Scientist: The target is thaumatin-like pathogenesis-related protein 2 from Avena sativa, with this sequence: ATFRITNNCGFTVWPAGIPVGGGFQLNSKQSSNINVPAGTSAGRIWGRTGCSFNNGRGSCATGDCAGALSCTLSGQPATLAEYTIGGSQDFYDISVIDGYNLAMDFSCSTGVALKCRDANCPDAYHHPNDVATHACNGNSNYQITFCP

The starting minibinder is: VEIVDNHTIIVTFDGNKIRLTFEELEDGELMTIKVEPVELYGVKEVAVMATYTFIGKTVRINVFLNGKPETFVVEVDKDEDGKSKFDKEIYQQ

Predicted starting complex, target first:
Amino acid sequence: ATFRITNNCGFTVWPAGIPVGGGFQLNSKQSSNINVPAGTSAGRIWGRTGCSFNNGRGSCATGDCAGALSCTLSGQPATLAEYTIGGSQDFYDISVIDGYNLAMDFSCSTGVALKCRDANCPDAYHHPNDVATHACNGNSNYQITFCP
Amino acid sequence: VEIVDNHTIIVTFDGNKIRLTFEELEDGELMTIKVEPVELYGVKEVAVMATYTFIGKTVRINVFLNGKPETFVVEVDKDEDGKSKFDKEIYQQ
Repeated sequence: ATFRITNNCGFTVWPAGIPVGGGFQLNSKQSSNINVPAGTSAGRIWGRTGCSFNNGRGSCATGDCAGALSCTLSGQPATLAEYTIGGSQDFYDISVIDGYNLAMDFSCSTGVALKCRDANCPDAYHHPNDVATHACNGNSNYQITFCP
Repeated sequence: VEIVDNHTIIVTFDGNKIRLTFEELEDGELMTIKVEPVELYGVKEVAVMATYTFIGKTVRINVFLNGKPETFVVEVDKDEDGKSKFDKEIYQQ
């Protein structure tokens, strides 16, 4: 599956993903892709803000993953795009349980568009017992837009 | 939910059993590394979302059997050495 990440903010974002994506700089109005293998379970993608890195080490104001440019840990606070790339269906949601840092739209090409444009957005998980996960068809592609 | 060891649980959904194995990351969060259907009765597709959250130190597990969902929430605690371990289920739907 292809996740197209678009930074529509007026500032630089540093997208991150585990187990797939690592981390990278994405300047204002740029897009980049993360290719997620079929069968990837329990993945997440988020945006980091206010980062400064030297040789792949530094810090971020939000979403920081222990100072790494390329994340192997989750960061907080972060608006999370969560997914599982399954067989005939994929599953995806937005979570703000560990905080909200950035407005985000998250859509599947064969499913509904999820929108989280403030900390109280109704589409996201706010508590573990919410029901906010959606399904879409297998072999779909995804868009994540920061500051939609 | 059956806690098998500090990083392994078995969830039961309509008599079907799925073993989930996690690894502890450097910050203590648990991340799924293996999803094993161990008993299935008429189920052709299994998918799992499992999310650790730092607020409350829980793992939310969404299990989809032929697309039918069920959710489990399990608390995470520290063992004697300060390492993460599954403690107890706190939500069952």

Colleague: Every structure and effect on binding here is a computed prediction, not a measurement.

Scientist: Does the binder with Glu29Trp and Arg60Tyr outperform the starting design, our first template?

Colleague: No, it is predicted to do far worse. In the template, Glu29 forms a salt bridge with the target's Arg44 and hydrogen-bonds to its Ser74, while Arg60 pairs with the target's Glu82 and Asp93. The variant has no reliable placement on the target. Losing those charge pairs is a plausible cause, though the mutations can't be judged separately.

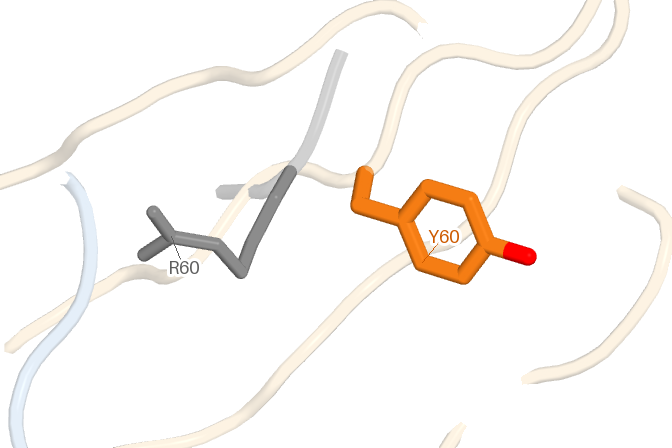
Arg60Tyr, with the old binder overlaid on the new pose, the old side chain gray and the new orange; target residues, blue in close-ups, are too distant to appear. Only one of the repeated predictions is pictured each time, with dashes for its possible hydrogen bonds; only those that persist from model to model count as bonds in the text.

Scientist: Would Val35Ile with Gly56Tyr tighten or loosen the grip on the target?

Colleague: Tighten it, by prediction, so this becomes the template. Binder position 35 only grazes the target's Ser41 either way. The binder's loop residue Gly56 has no lasting contact, whereas tyrosine rests against the target's Ile97 and Pro128. Covering that nonpolar patch may explain the gain, despite some contacts lost elsewhere, but neither mutation is tested alone.

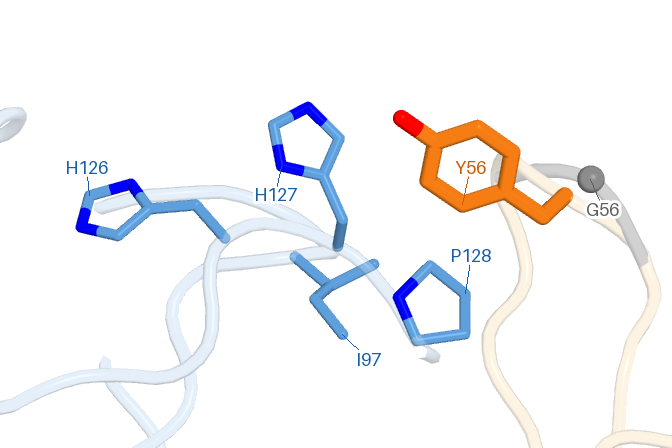
Gly56Tyr beside the target's Ile97, His126, His127 and Pro128.

Scientist: Can I order Tyr52Asn, Ile55Leu and Tyr91Asn together without worrying about losing binding?

Colleague: No, predicted binding drops sharply. Binder position 52 stays at the edge of the target's Asp98. Leucine at 55 keeps the backbone hydrogen bond to that aspartate but loses contact with the target's Ile97, and asparagine at 91 gives up the tyrosine's packing against the target's Asn129. Reduced packing may be responsible, with no single mutation clearly to blame.

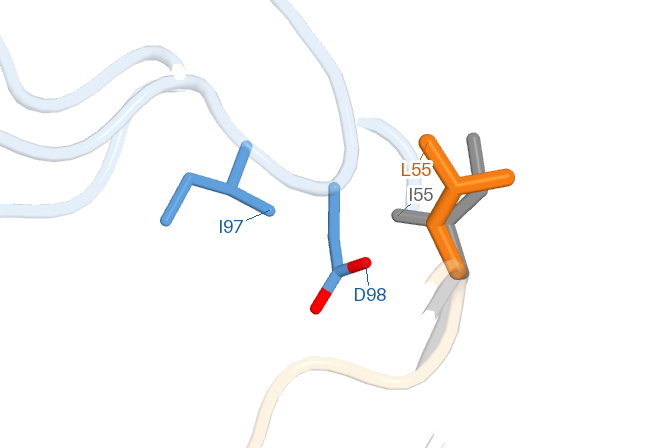
Ile55Leu with the target's Ile97 and Asp98.

Scientist: Is it fair to say that Asp27Asn outperforms the template?

Colleague: Yes, it is predicted to bind better, and it is carried forward. This binder loop residue still lies against the target's Leu73 and now also hydrogen-bonds to the backbone of its Ser74. Asparagine's amide can donate a hydrogen bond, which a charged aspartate cannot, so it probably suits this stretch of backbone better at almost the same size.

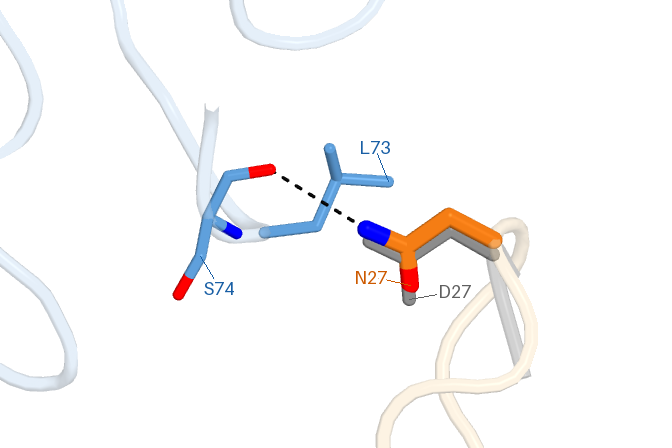
Asp27Asn next to the target's Leu73 and Ser74.

Scientist: Does Ile55Asn make the grip tighter or looser?

Colleague: Likely neither, according to the prediction, so the template keeps isoleucine. The backbone hydrogen bond to the target's Asp98 survives, and asparagine adds a bond to the backbone of its Ile97. An extra hydrogen bond need not pay, perhaps because the amide must give up bonds to water to make it.

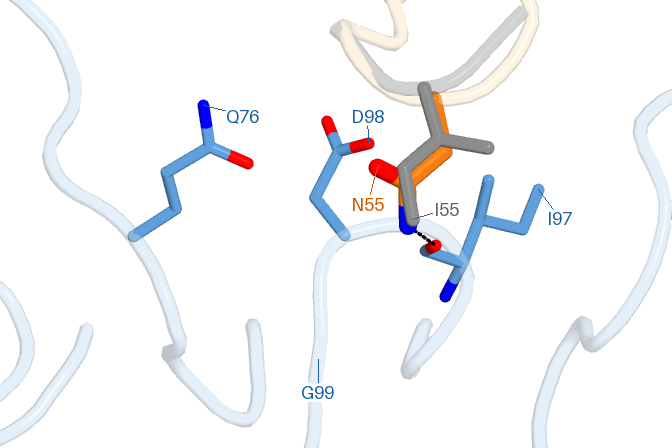
Ile55Asn among the target's Gln76, Ile97, Asp98 and Gly99.

Scientist: Could I order Met49Leu and expect to keep binding?

Colleague: No, binding is expected to fall. Met49, on the binder's fifth strand, lies across the target's Glu82, Tyr83 and Phe91. Leucine touches the same residues and the target's Thr84 too, so the contacts don't explain the loss. Possibly flexible methionine fits this sheet surface better than branched leucine.

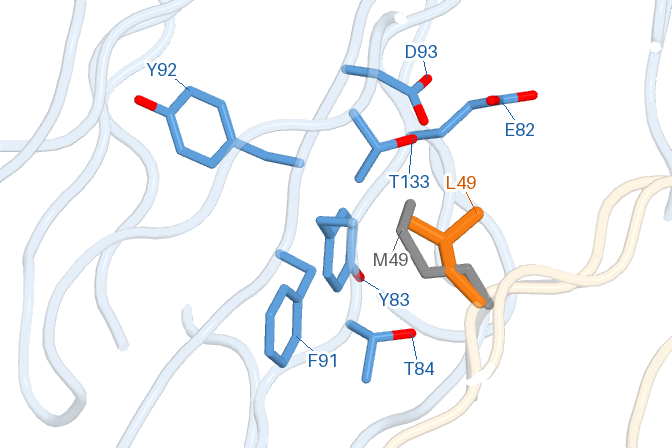
Met49Leu facing target residues including Glu82, Tyr83, Thr84 and Phe91.

Scientist: Does the variant with Thr53Ser, Asn66Asp and Val73Ile beat the template?

Colleague: No, its predicted performance is on par, and the template stands. Binder position 53 trades packing against the target's Ile97 for a hydrogen bond to its Asp98. Position 66, previously without a stable contact, just brushes the target's Gln89. Isoleucine at 73 keeps the target's Pro128 and reaches its Asn129, which the binder's Tyr91 lets go. These exchanges may cancel out.

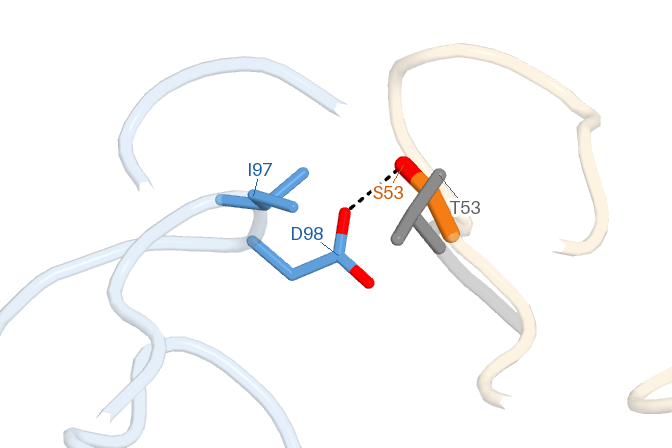
Thr53Ser near the target's Ile97 and Asp98.

Scientist: Would Ala47Met plus Tyr91Asn strengthen or weaken the hold?

Colleague: Weaken it, the prediction says. The binder's Ala47 touches the target's Phe91, and methionine extends to its Thr84, Ile85 and Gly87 as well. At binder position 91, asparagine again loses contact with the target's Asn129, although the binder's Gln92 steps in. Both rounds containing Tyr91Asn fare worse, which casts suspicion on it without clearing the methionine.

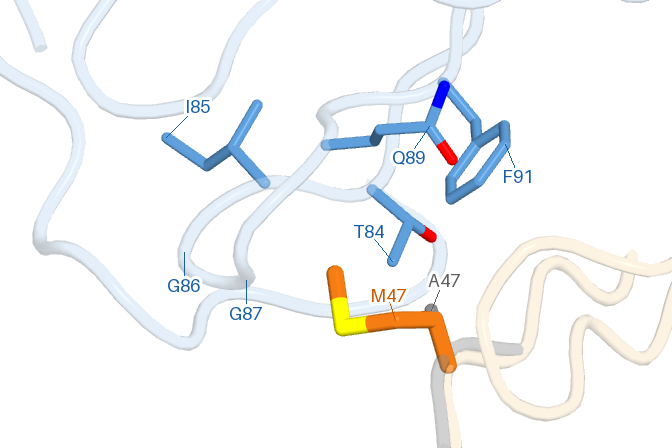
Ala47Met with target residues including Thr84, Ile85, Gly87 and Phe91.

Scientist: Is it safe to order Ile35Trp with Tyr56Val?

Colleague: Yes, modelled binding holds steady, though that leaves the template unchanged. Even tryptophan at binder position 35 only skims the target's Ser41. Valine at 56 loses the target's Ile97 but stays against its Pro128, which suggests that a smaller nonpolar side chain can serve there.

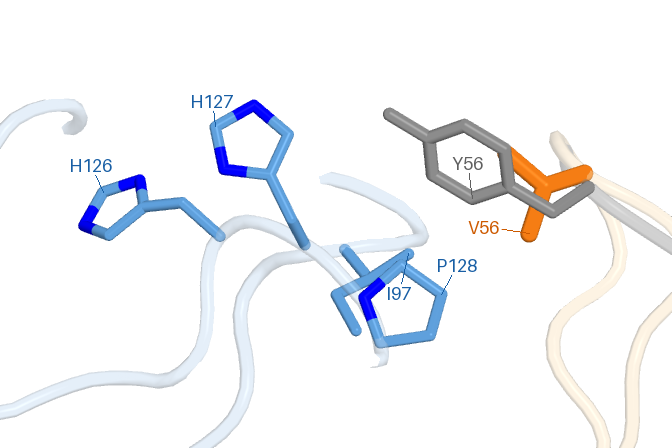
Tyr56Val beside the target's Ile97, His126, His127 and Pro128.

Scientist: Would you say that Ile35His, Thr53Lys and Arg60Leu together outperform the template?

Colleague: No, they are predicted to match it, and aren't kept. Binder position 35 remains marginal. Leucine at 60 still touches the target's Tyr125 and picks up its Pro128, but forfeits the salt bridges to its Glu82 and Asp93. Meanwhile, lysine at 53 pairs with that same Glu82 and hydrogen-bonds to the target's Ser95. A positive charge from the neighbouring strand may be compensating for the missing arginine.

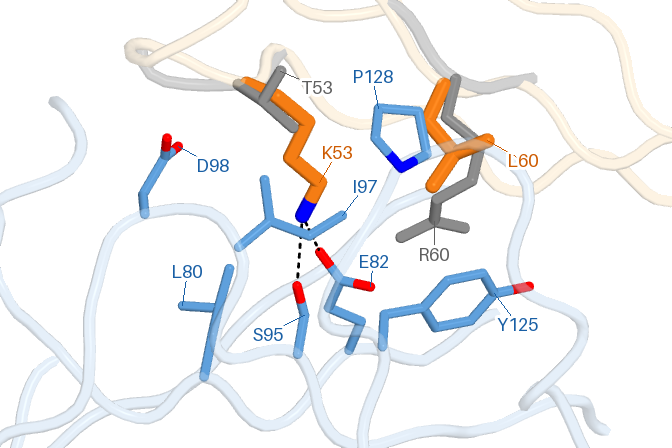
Arg60Leu and Thr53Lys with target residues including Glu82, Ser95, Ile97, Tyr125 and Pro128.

Scientist: What do Met31Tyr, Glu45Asn and Phe54Glu do to the grip?

Colleague: They are predicted to loosen it greatly. In the template, Met31 covers the target's Ile18 and Pro19, Glu45 hydrogen-bonds to the target's Ser88, and Phe54 nestles against the target's Ser74, Gln76 and Asp98. The variant's pose is too uncertain to show new contacts. Glutamate at 54 could be repelled by that aspartate, but any of these mutations might contribute.

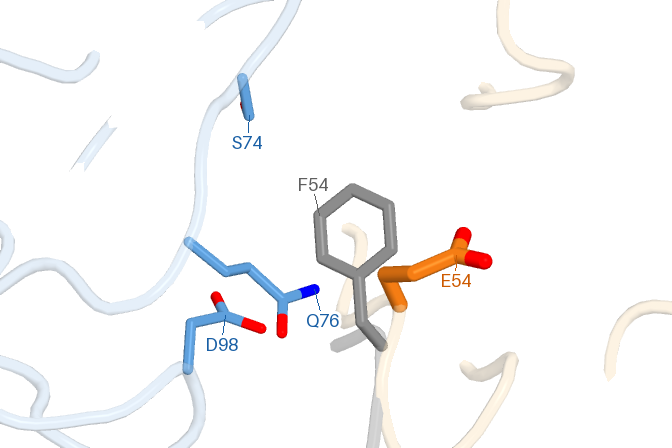
Phe54Glu with the target's Ser74, Gln76 and Asp98.

Scientist: Can I order Thr51Ser, Thr53Ser and Val73Ile without risking binding?

Colleague: Yes, predicted binding improves slightly, making this the template. Serine at binder position 51 keeps the hydrogen bond to the target's Glu82 while shedding threonine's packing there. As before, serine at 53 swaps the target's Ile97 for a bond to its Asp98, and isoleucine at 73 spans the target's Pro128 and Asn129. That pair comes out level when combined with Asn66Asp, so either Thr51Ser helps a little or Asn66Asp masks a small benefit.

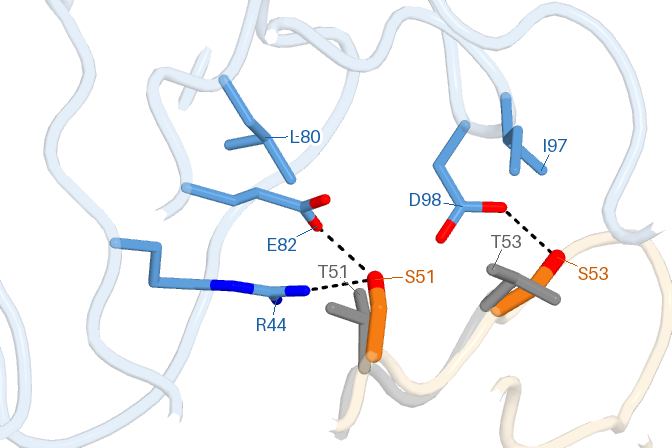
Thr51Ser and Thr53Ser with the target's Arg44, Leu80, Glu82, Ile97 and Asp98.

Scientist: Is Glu29Asp with Ile35Asp an improvement on this template?

Colleague: No, it underperforms in the prediction. Aspartate at binder position 29 retains the salt bridge to the target's Arg44 and a hydrogen bond to its Ser74, but no longer packs against that serine or bonds to its backbone. Position 35 loses its faint contact with the target's Ser41. The shorter reach at 29 may matter, as may putting aspartate, a poor strand former, at both sites in the fourth strand.

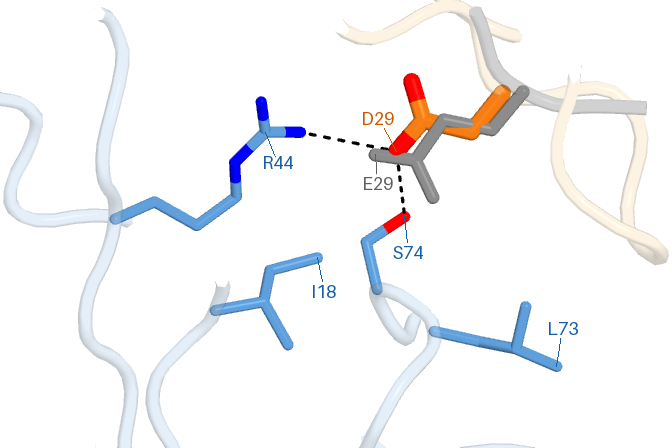
Glu29Asp near the target's Ile18, Arg44, Leu73 and Ser74.

Scientist: Would Gln92Thr tighten or loosen the hold?

Colleague: Loosen it slightly, as modelled. Neither side chain at this binder loop position makes a lasting contact with the target. There are small shifts around the binder's Met31 and Met49, but the contacts offer no clear explanation.

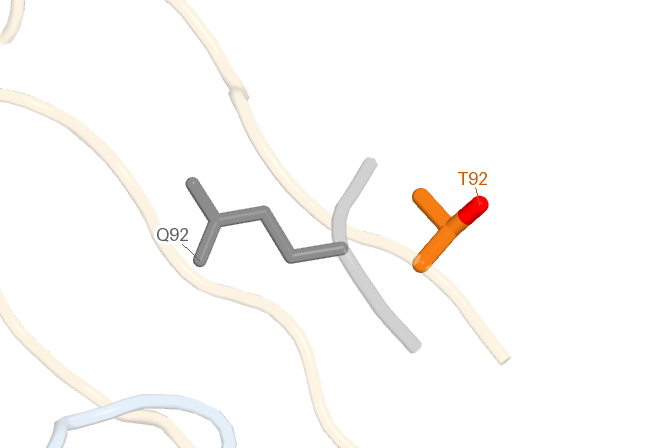
Gln92Thr, with the old binder overlaid on the new pose and no target residue near enough to draw.

Scientist: Can I order Leu40Ile, Tyr41Lys and Ile55Lys without giving up binding?

Colleague: Yes, binding is expected to stay about the same, so the template stays too. Binder loop positions 40 and 41 don't engage the target before or after. Lysine at 55 loses packing against the target's Asp98 and forms no salt bridge with it, but the backbone hydrogen bond persists, as it does with leucine and asparagine.

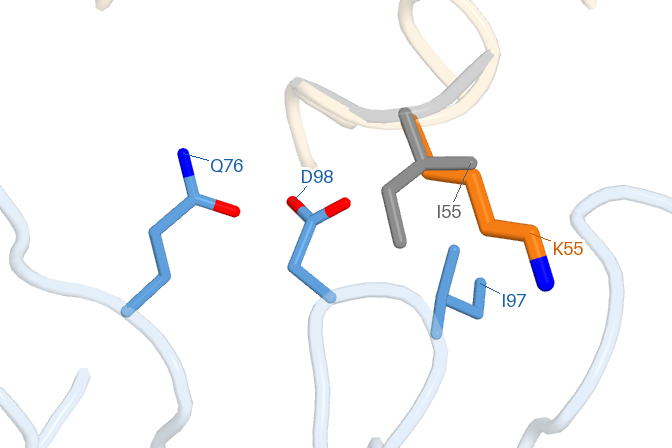
Ile55Lys with the target's Gln76, Ile97 and Asp98.

Scientist: Does the variant with Asn27Leu, Phe64Ile and Ile73Asn outperform the template?

Colleague: No, its predicted binding is far weaker. Leucine at binder position 27 loses hold of the target's Leu73 and Ser74, and the nearby binder Glu29 loses its salt bridge to the target's Arg44. Isoleucine at 64 still meets the target's Phe91. Asparagine at 73 bonds to the backbone of the target's Pro128 but leaves its Asn129. Disruption around the binder's 27 loop is a plausible cause, though this round doesn't isolate it.

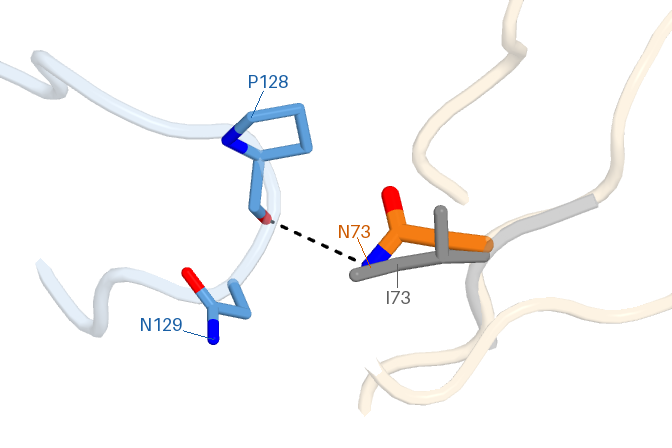
Ile73Asn beside the target's Pro128 and Asn129.

Scientist: Which design ranks best overall?

Colleague: The one carrying Asp27Asn, Val35Ile, Thr51Ser, Thr53Ser, Gly56Tyr and Val73Ile. It is predicted to bind far better than the start, with a confidently modelled interface. Its sequence is: VEIVDNHTIIVTFDGNKIRLTFEELENGELMTIKIEPVELYGVKEVAVMASYSFIYKTVRINVFLNGKPETFIVEVDKDEDGKSKFDKEIYQQ

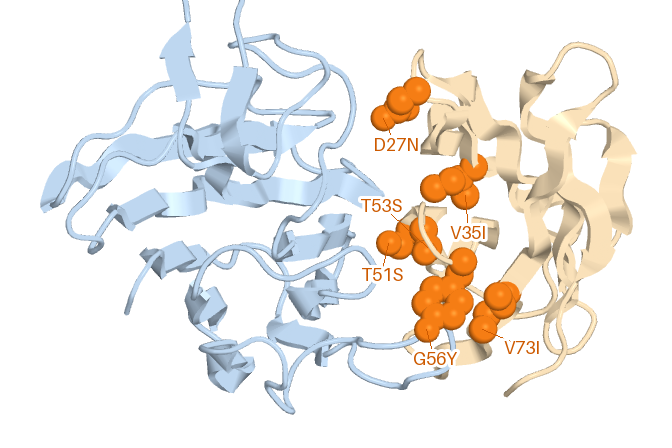
The whole final complex, with the target pale blue, the binder pale orange and the side chains that differ from the start as orange spheres.

Scientist: So what does this target want from a binder?

Colleague: The predictions favor a binder strand lying along the target's sheet, with the backbone of binder Val48 bonded to target Thr84. Methionine is preferred to leucine at binder position 49, joining the binder's Ala47 and Phe64 around the target's Phe91. The target's acidic Glu82, Asp93 and Asp98 suit small hydroxyl side chains at binder positions 51 and 53 and a positive charge, from arginine at 60 or possibly lysine at 53.

Around the target's Arg44 and Ser74, they favor asparagine at binder position 27 and glutamate at 29. The best design also supplies nonpolar cover through its Met31 and Phe54, and through its Tyr56 and Ile73 at the target's Pro128. Binder position 55 seems to work largely through its backbone, and 35 accepts varied side chains.

The warnings come mostly from combined mutations, so they are tentative: avoid removing salt bridges without a replacement, putting aspartates in the binder's fourth strand, placing an acid beside the target's Asp98, or exchanging the binder's Asn27 for leucine or its Tyr91 for asparagine.